Editing a minibinder against a Dyadobacter lipocalin-like protein

An isoleucine on a helix offers a greasy, branched side chain to anything that approaches this site. It belongs to the target, a lipocalin-like domain-containing protein from Dyadobacter, possibly represented here by a single domain. The binder is a helical minibinder of 87 residues. All structures and binding outcomes here are predicted by a model rather than measured.

Target sequence: MKRLLLTLSVFAIGYLTVPAAHAQNITGTWKMSSAVLEESNGKKSDTHQDQLKNMPCASTITYTFKPDGTLVTNAPDCKNLKAIIESQNGKTTWKQNGNKVTITTTDTRFPAQVYSVSVTGNTMTWYFGYADNPKTANPTKAKSLVTVYKKI

Starting binder: NRERRLKILKEMIEIIKEKLEEEPDEFPAEEAEDVAEFLEEIYEKVKESDEDLDSIRNIALHIVQLAELLFGDKIEDVAEKAKKLYE

Predicted structure:
Amino acid sequence: MKRLLLTLSVFAIGYLTVPAAHAQNITGTWKMSSAVLEESNGKKSDTHQDQLKNMPCASTITYTFKPDGTLVTNAPDCKNLKAIIESQNGKTTWKQNGNKVTITTTDTRFPAQVYSVSVTGNTMTWYFGYADNPKTANPTKAKSLVTVYKKI
Amino acid sequence: NRERRLKILKEMIEIIKEKLEEEPDEFPAEEAEDVAEFLEEIYEKVKESDEDLDSIRNIALHIVQLAELLFGDKIEDVAEKAKKLYE
């Protein structure tokens, strides 16, 4: 069973950096600034730039990681897709253990997803390894997706 | 070959539109129309632009991700089309 949350699959990847003894603080409200797909042959492409060209409203999407472990996506300008992009609100939680963040949903169509995350100032980097998430569809035979967020 | 990639993208979009029509109880007509309109707008933008081949592949990935959000694990048909962009 291969499932990927739209709000999570393109939006939350961290590149694994030096492991920290303490969890880094991911709480707050963030916007995506890049999403670099690395194919198994080493080819890289920033898929967020293509998203912005084809869905300009994506520049206004925000991701709020609340201290209570909930994740809220707000897509205020994406009228055609707003309801779909926000469809997991109220169903999605995050848990952090060190640099690992696990995103789960009560929607049983979607598997839990595991990320490696680092935070430096107002920038956080999420690494999604396809080998660590085998239930996620991988038509590109990608190795990883690395997503960078900026705090707003 | 840009024409080949555009044909594949179109085929993926048509599969999604057909799947939306096959599940009317799960996809109210307004939501299905919104998704179909978005997908057609993407296709027309890409067809009329000078989008490079990597951009078309990345757009197809986003379309697979949208299909997964809509249909869960019932996306093998869409995913198999998308794989041809990476061969």

The isoleucine is target I84, and L69 and L70 of the binder's third helix lie against it. Earlier on that helix, S55 and N58 hydrogen-bond to target D50, while F38 on the second helix rests on target M55 and L81. Each variant is made from, and compared with, the reference, meaning the best design so far. Edits always name binder residues.

F71D is computed to be strongly unfavorable. F71, on the third helix, only grazes target R109, and with aspartate the model cannot place the binder reliably. An acid might seem a natural partner for arginine, but the phenylalanine may be needed to support the binder's own fold.

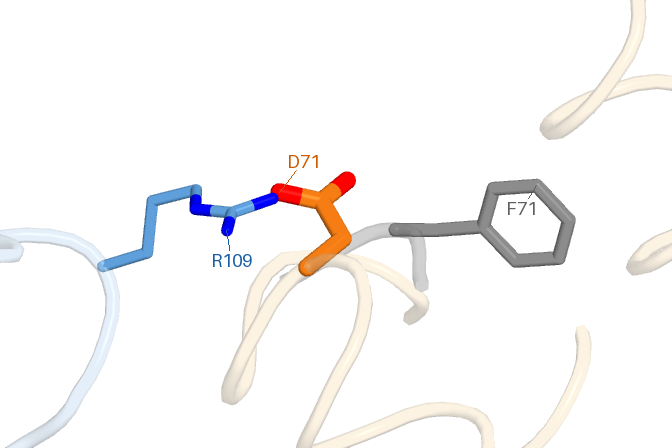
F71D beside target R109, with the old side chain gray, the new one orange and target residues blue. Here and below, any dashes link polar atoms that lie close in one sampled model; the discussion ignores those that don't recur across predictions.

D34Q is predicted to be harmless, with no real gain either. Aspartate and glutamine at this second-helix position both lean on target N80, so the contact seems not to need a negative charge. The reference stays as it is.

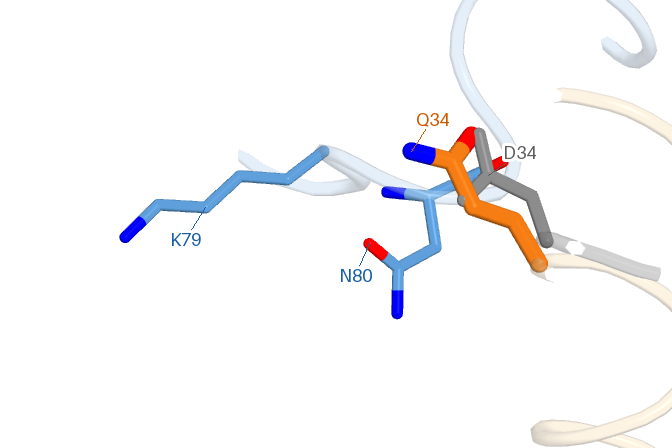
D34Q with target K79 and N80.

F38W performs about level with the reference in silico. Tryptophan covers target M55 and L81 just as phenylalanine does. This hydrophobic patch apparently accepts a larger ring without rewarding it, and F38 is retained.

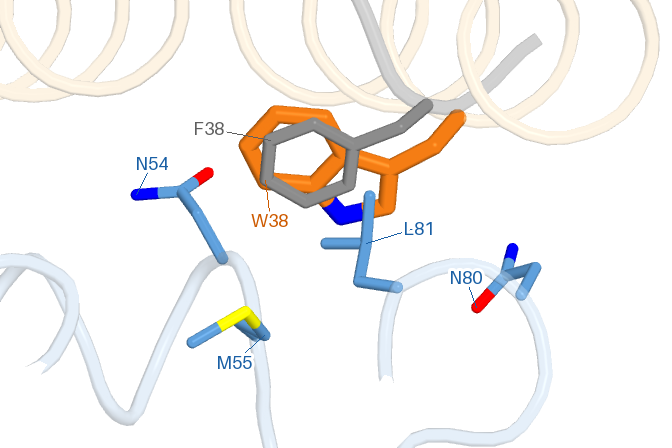
F38W with target N54, M55, N80 and L81.

The variant with F38P and L69V is far inferior by the score. The reference has F38 on target M55 and L81 and L69 on target I84, whereas the variant has no dependable placement. Proline removes the ring and tends to break a helix, and valine has a shorter reach than leucine. Either could be responsible.

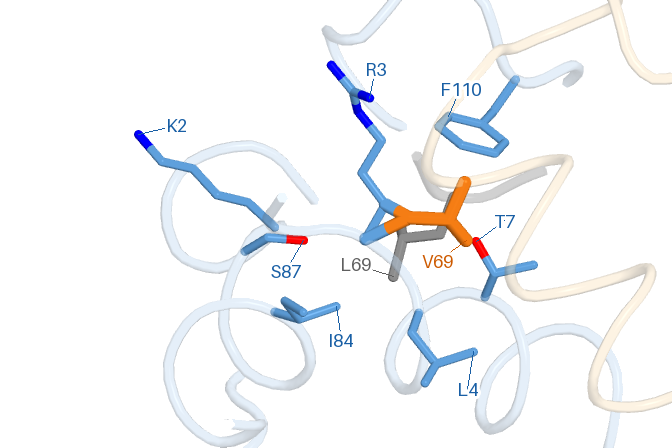
L69V with nearby target residues, including I84, S87 and F110.

K19Q together with F38H underperforms in silico. K19, on the first helix, has no lasting contact with the target, and the variant's binding arrangement is uncertain. Histidine is smaller and more polar than the two rings tolerated at position 38, so it may suit target M55 and L81 poorly, though K19Q cannot be excluded as a cause.

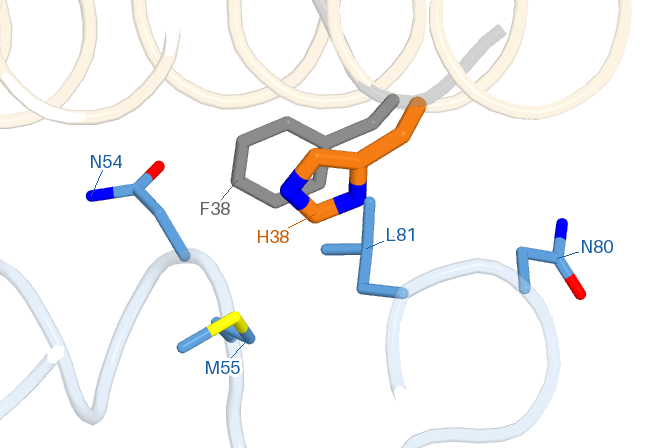
F38H with target N54, M55, N80 and L81.

A82E is predicted to be harmful. A82, on the fourth helix, makes no consistent target contact, yet glutamate leaves the model unsure where the binder sits. No lost contact explains this. Perhaps a long, charged side chain is hard to accommodate here.

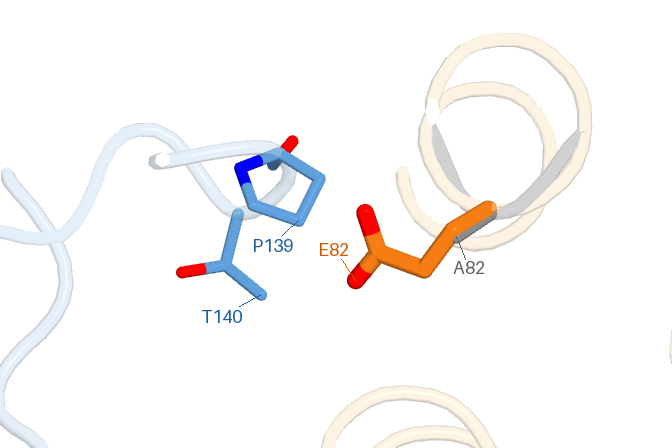
A82E, laid onto the earlier design's pose, with target P139 and T140.

S55H combined with L70I is computed to be favorable. Serine at position 55 only hydrogen-bonds to target D50. Histidine keeps that bond, adds another to target N54 and lies against target D50 and K53, as a longer polar side chain can. I70 stays on target I84 and gains a hydrogen bond from its backbone to target R109.

Elsewhere, binder F27 reaches target I84 and binder I59 meets target D50. Binder E51 is no longer close to the like charge of target D50, while binder E68 leaves target L4. This comparison cannot divide the credit between the edits, and both pass into the new reference.

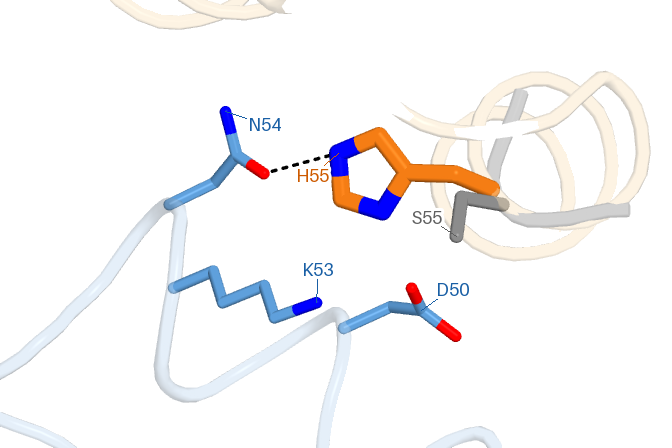
S55H with target D50, K53 and N54.

I70Y is inferior by the score. Tyrosine spreads over target A83, I84 and S87, but the backbone bond to target R109 disappears and the binder shifts. Binder F27 and L69 lose target I84, and H55 loses target K53. The large ring seems to gain its own contacts at its neighbors' expense.

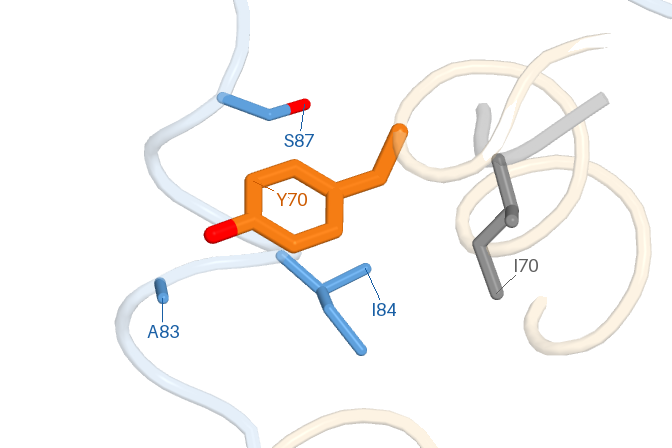
I70Y with target A83, I84 and S87.

K45E underperforms the reference in silico. On the second helix, lysine brushes target K53 and N54, and glutamate brushes only N54. Such faint contacts do not explain the result, and an acid near a target lysine evidently brings no automatic benefit.

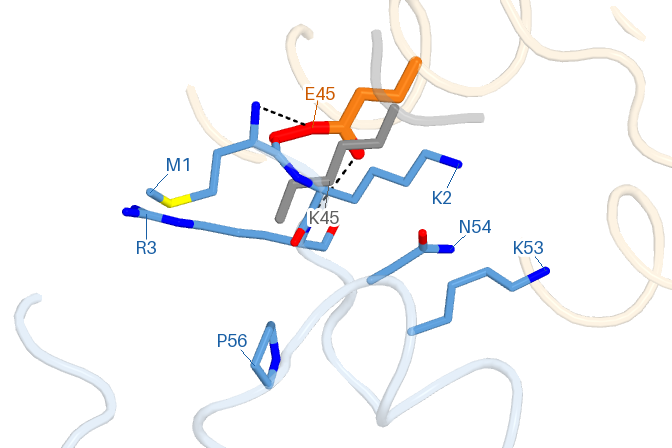
K45E with nearby target residues, including K53, N54 and P56.

Pairing H55N with L69K is computed to be unfavorable. Asparagine gives up the hydrogen bonds to target D50 and N54 and only skims D50. Lysine trades leucine's steady contact with target I84 for glancing ones with I84, I85, F110 and others. Binder F27 also loses target I84, and I59 loses target D50. A shorter polar group and a charge beside a greasy patch are both plausible causes.

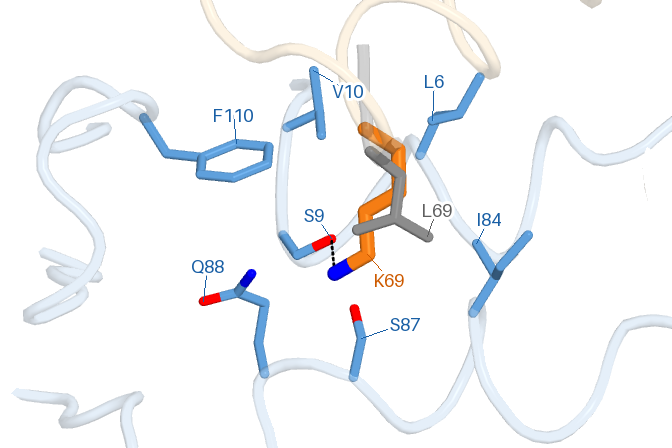
L69K with nearby target residues, including I84, S87, Q88 and F110.

The variant carrying I42K and A82R is predicted to be harmful. Lysine at position 42, on the second helix, sits more firmly on target N54 than isoleucine does, and the faint contact of position 82 moves from target P139 to T140. The binder shifts, however, losing the salt bridge from R57 to target E39 and the contacts of I59 with target D50 and H62 with target Q51. Either long, charged side chain might displace it.

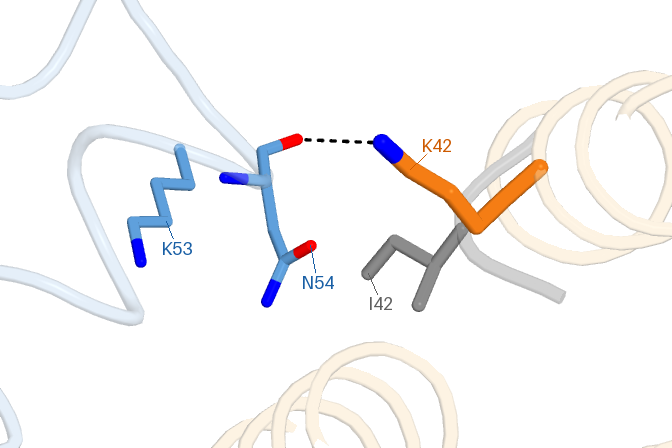
I42K with target K53 and N54.

With I59H and E68R, the design underperforms badly in silico. In the reference, these third-helix positions contact target D50 and N54 (I59) and target F110 (E68). The variant yields no trustworthy arrangement. One edit makes a hydrophobic contact polar and the other reverses a charge, and their effects cannot be separated.

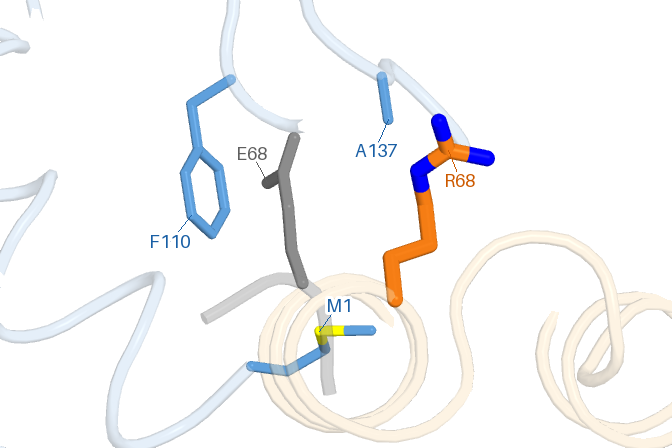
E68R with target M1, F110 and A137.

L61H plus A82V is inferior by the score. Histidine, on the third helix, keeps leucine's contact with target T140 and adds target L37. Valine settles on target T140, where alanine only grazes P139. Despite these additions, the binder moves and I59 loses target D50. Every variant that enlarges A82 has fared worse, which suggests limited room, although only A82E tests the position alone.

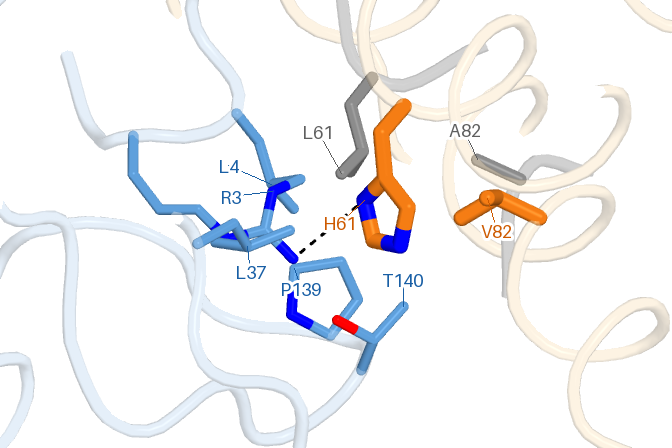
L61H and A82V with nearby target residues, including L37, P139 and T140.

H62N outperforms the reference in silico. Histidine, midway along the third helix, hydrogen-bonds to the backbone of target T47 and lies against target T47 and Q51. Asparagine keeps only the Q51 contact in this model. Binder E68 gains contact and a hydrogen bond with the backbone of target L5, but H55 loses target K53, I59 loses target D50, and E51 again approaches that acid. The contacts give no clear reason for the gain, though a smaller polar group may fit more easily. N62 joins the reference.

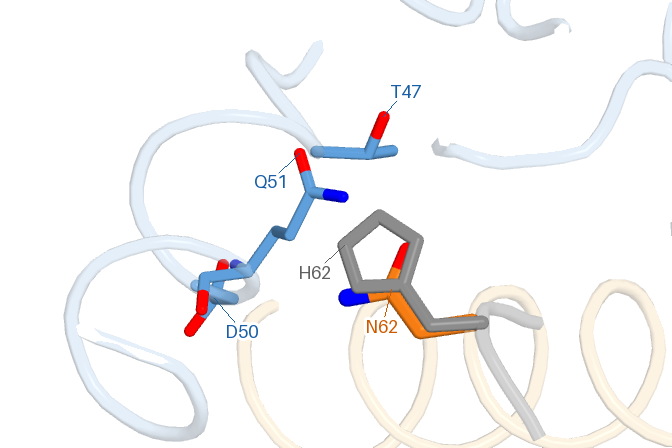
H62N with target T47, D50 and Q51.

I70L, which restores the starting residue, is computed to be unfavorable. Leucine keeps both the contact with target I84 and the backbone bond to target R109. Even so, the binder shifts: F27 loses target I84, Q65 loses target L6, and E68 loses its bond to target L5. Isoleucine is thus favored in its own right in this background. Since leucine and tyrosine both dislodge F27, branching close to the backbone may be what seats this region.

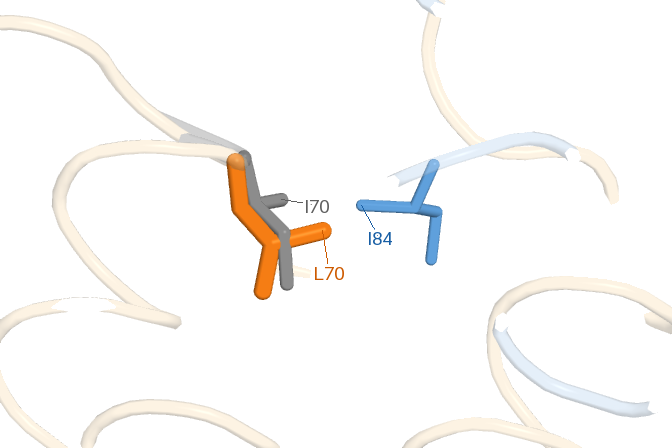
I70L with target I84.

K83A is predicted to be helpful. On the fourth helix, alanine rests on target P139 as lysine does. The salt bridge from binder R57 to target E39 is lost, along with the contacts of L61 with target L37 and Q65 with target L6, so the contact changes do not account for the gain. A methyl group may be all the proline ring needs, and alanine also favors a helix. The edit is kept.

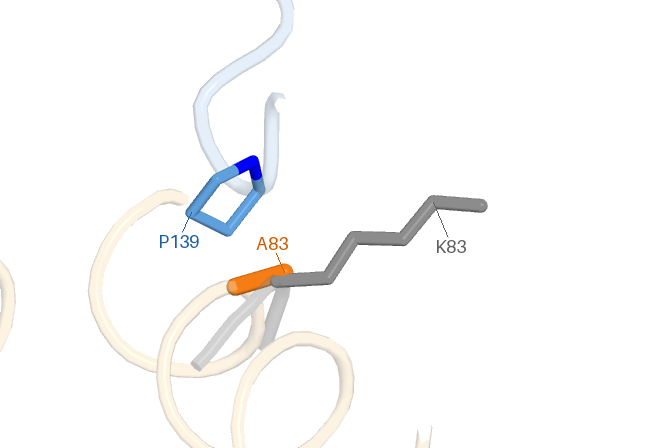
K83A with target P139.

The best design overall carries S55H, H62N, L70I and K83A. It is far superior to the start by the score, and its predicted interface is confident.

Final binder: NRERRLKILKEMIEIIKEKLEEEPDEFPAEEAEDVAEFLEEIYEKVKESDEDLDHIRNIALNIVQLAELIFGDKIEDVAEKAAKLYE

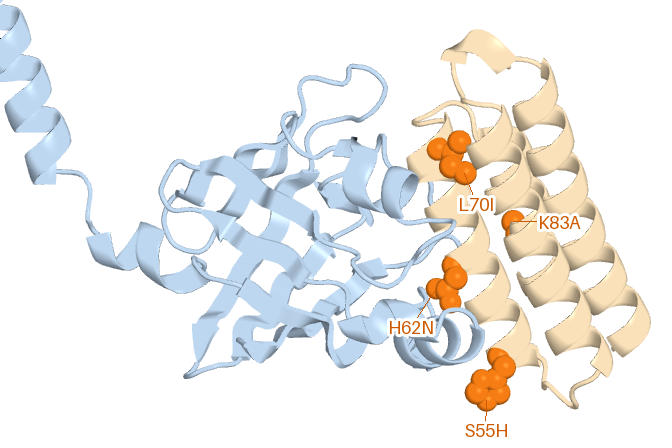
The whole final complex, with the target pale blue, the binder pale orange and side chains that differ from the start as orange spheres.

The predictions favor a hydrophobic cluster around target I84, made of binder F27, V35, L69 and I70, with isoleucine preferred over leucine or tyrosine at position 70. Nearby, the backbones of binder I70 and D73 hydrogen-bond to target R109. Target M55 and L81 take a large aromatic residue at position 38, either phenylalanine or tryptophan.

Along the polar stretch of the target, the favored design has H55 and N58 hydrogen-bonding to target D50, and the compact N62 beside target Q51, bonding to the T47 backbone in the final model. Salt bridges join binder D54 to target K43 and binder E51 to target K53. At the target loop holding P139 and T140, alanine is favored at binder positions 82 and 83, with L61 and Y86 resting on T140.

The predictions argue against acids at binder positions 45, 71 and 82. Less firmly, because those edits came in pairs, they discourage proline or histidine at 38 and valine or lysine at 69. They also disfavor extra contacts that come with a shift of the whole binder.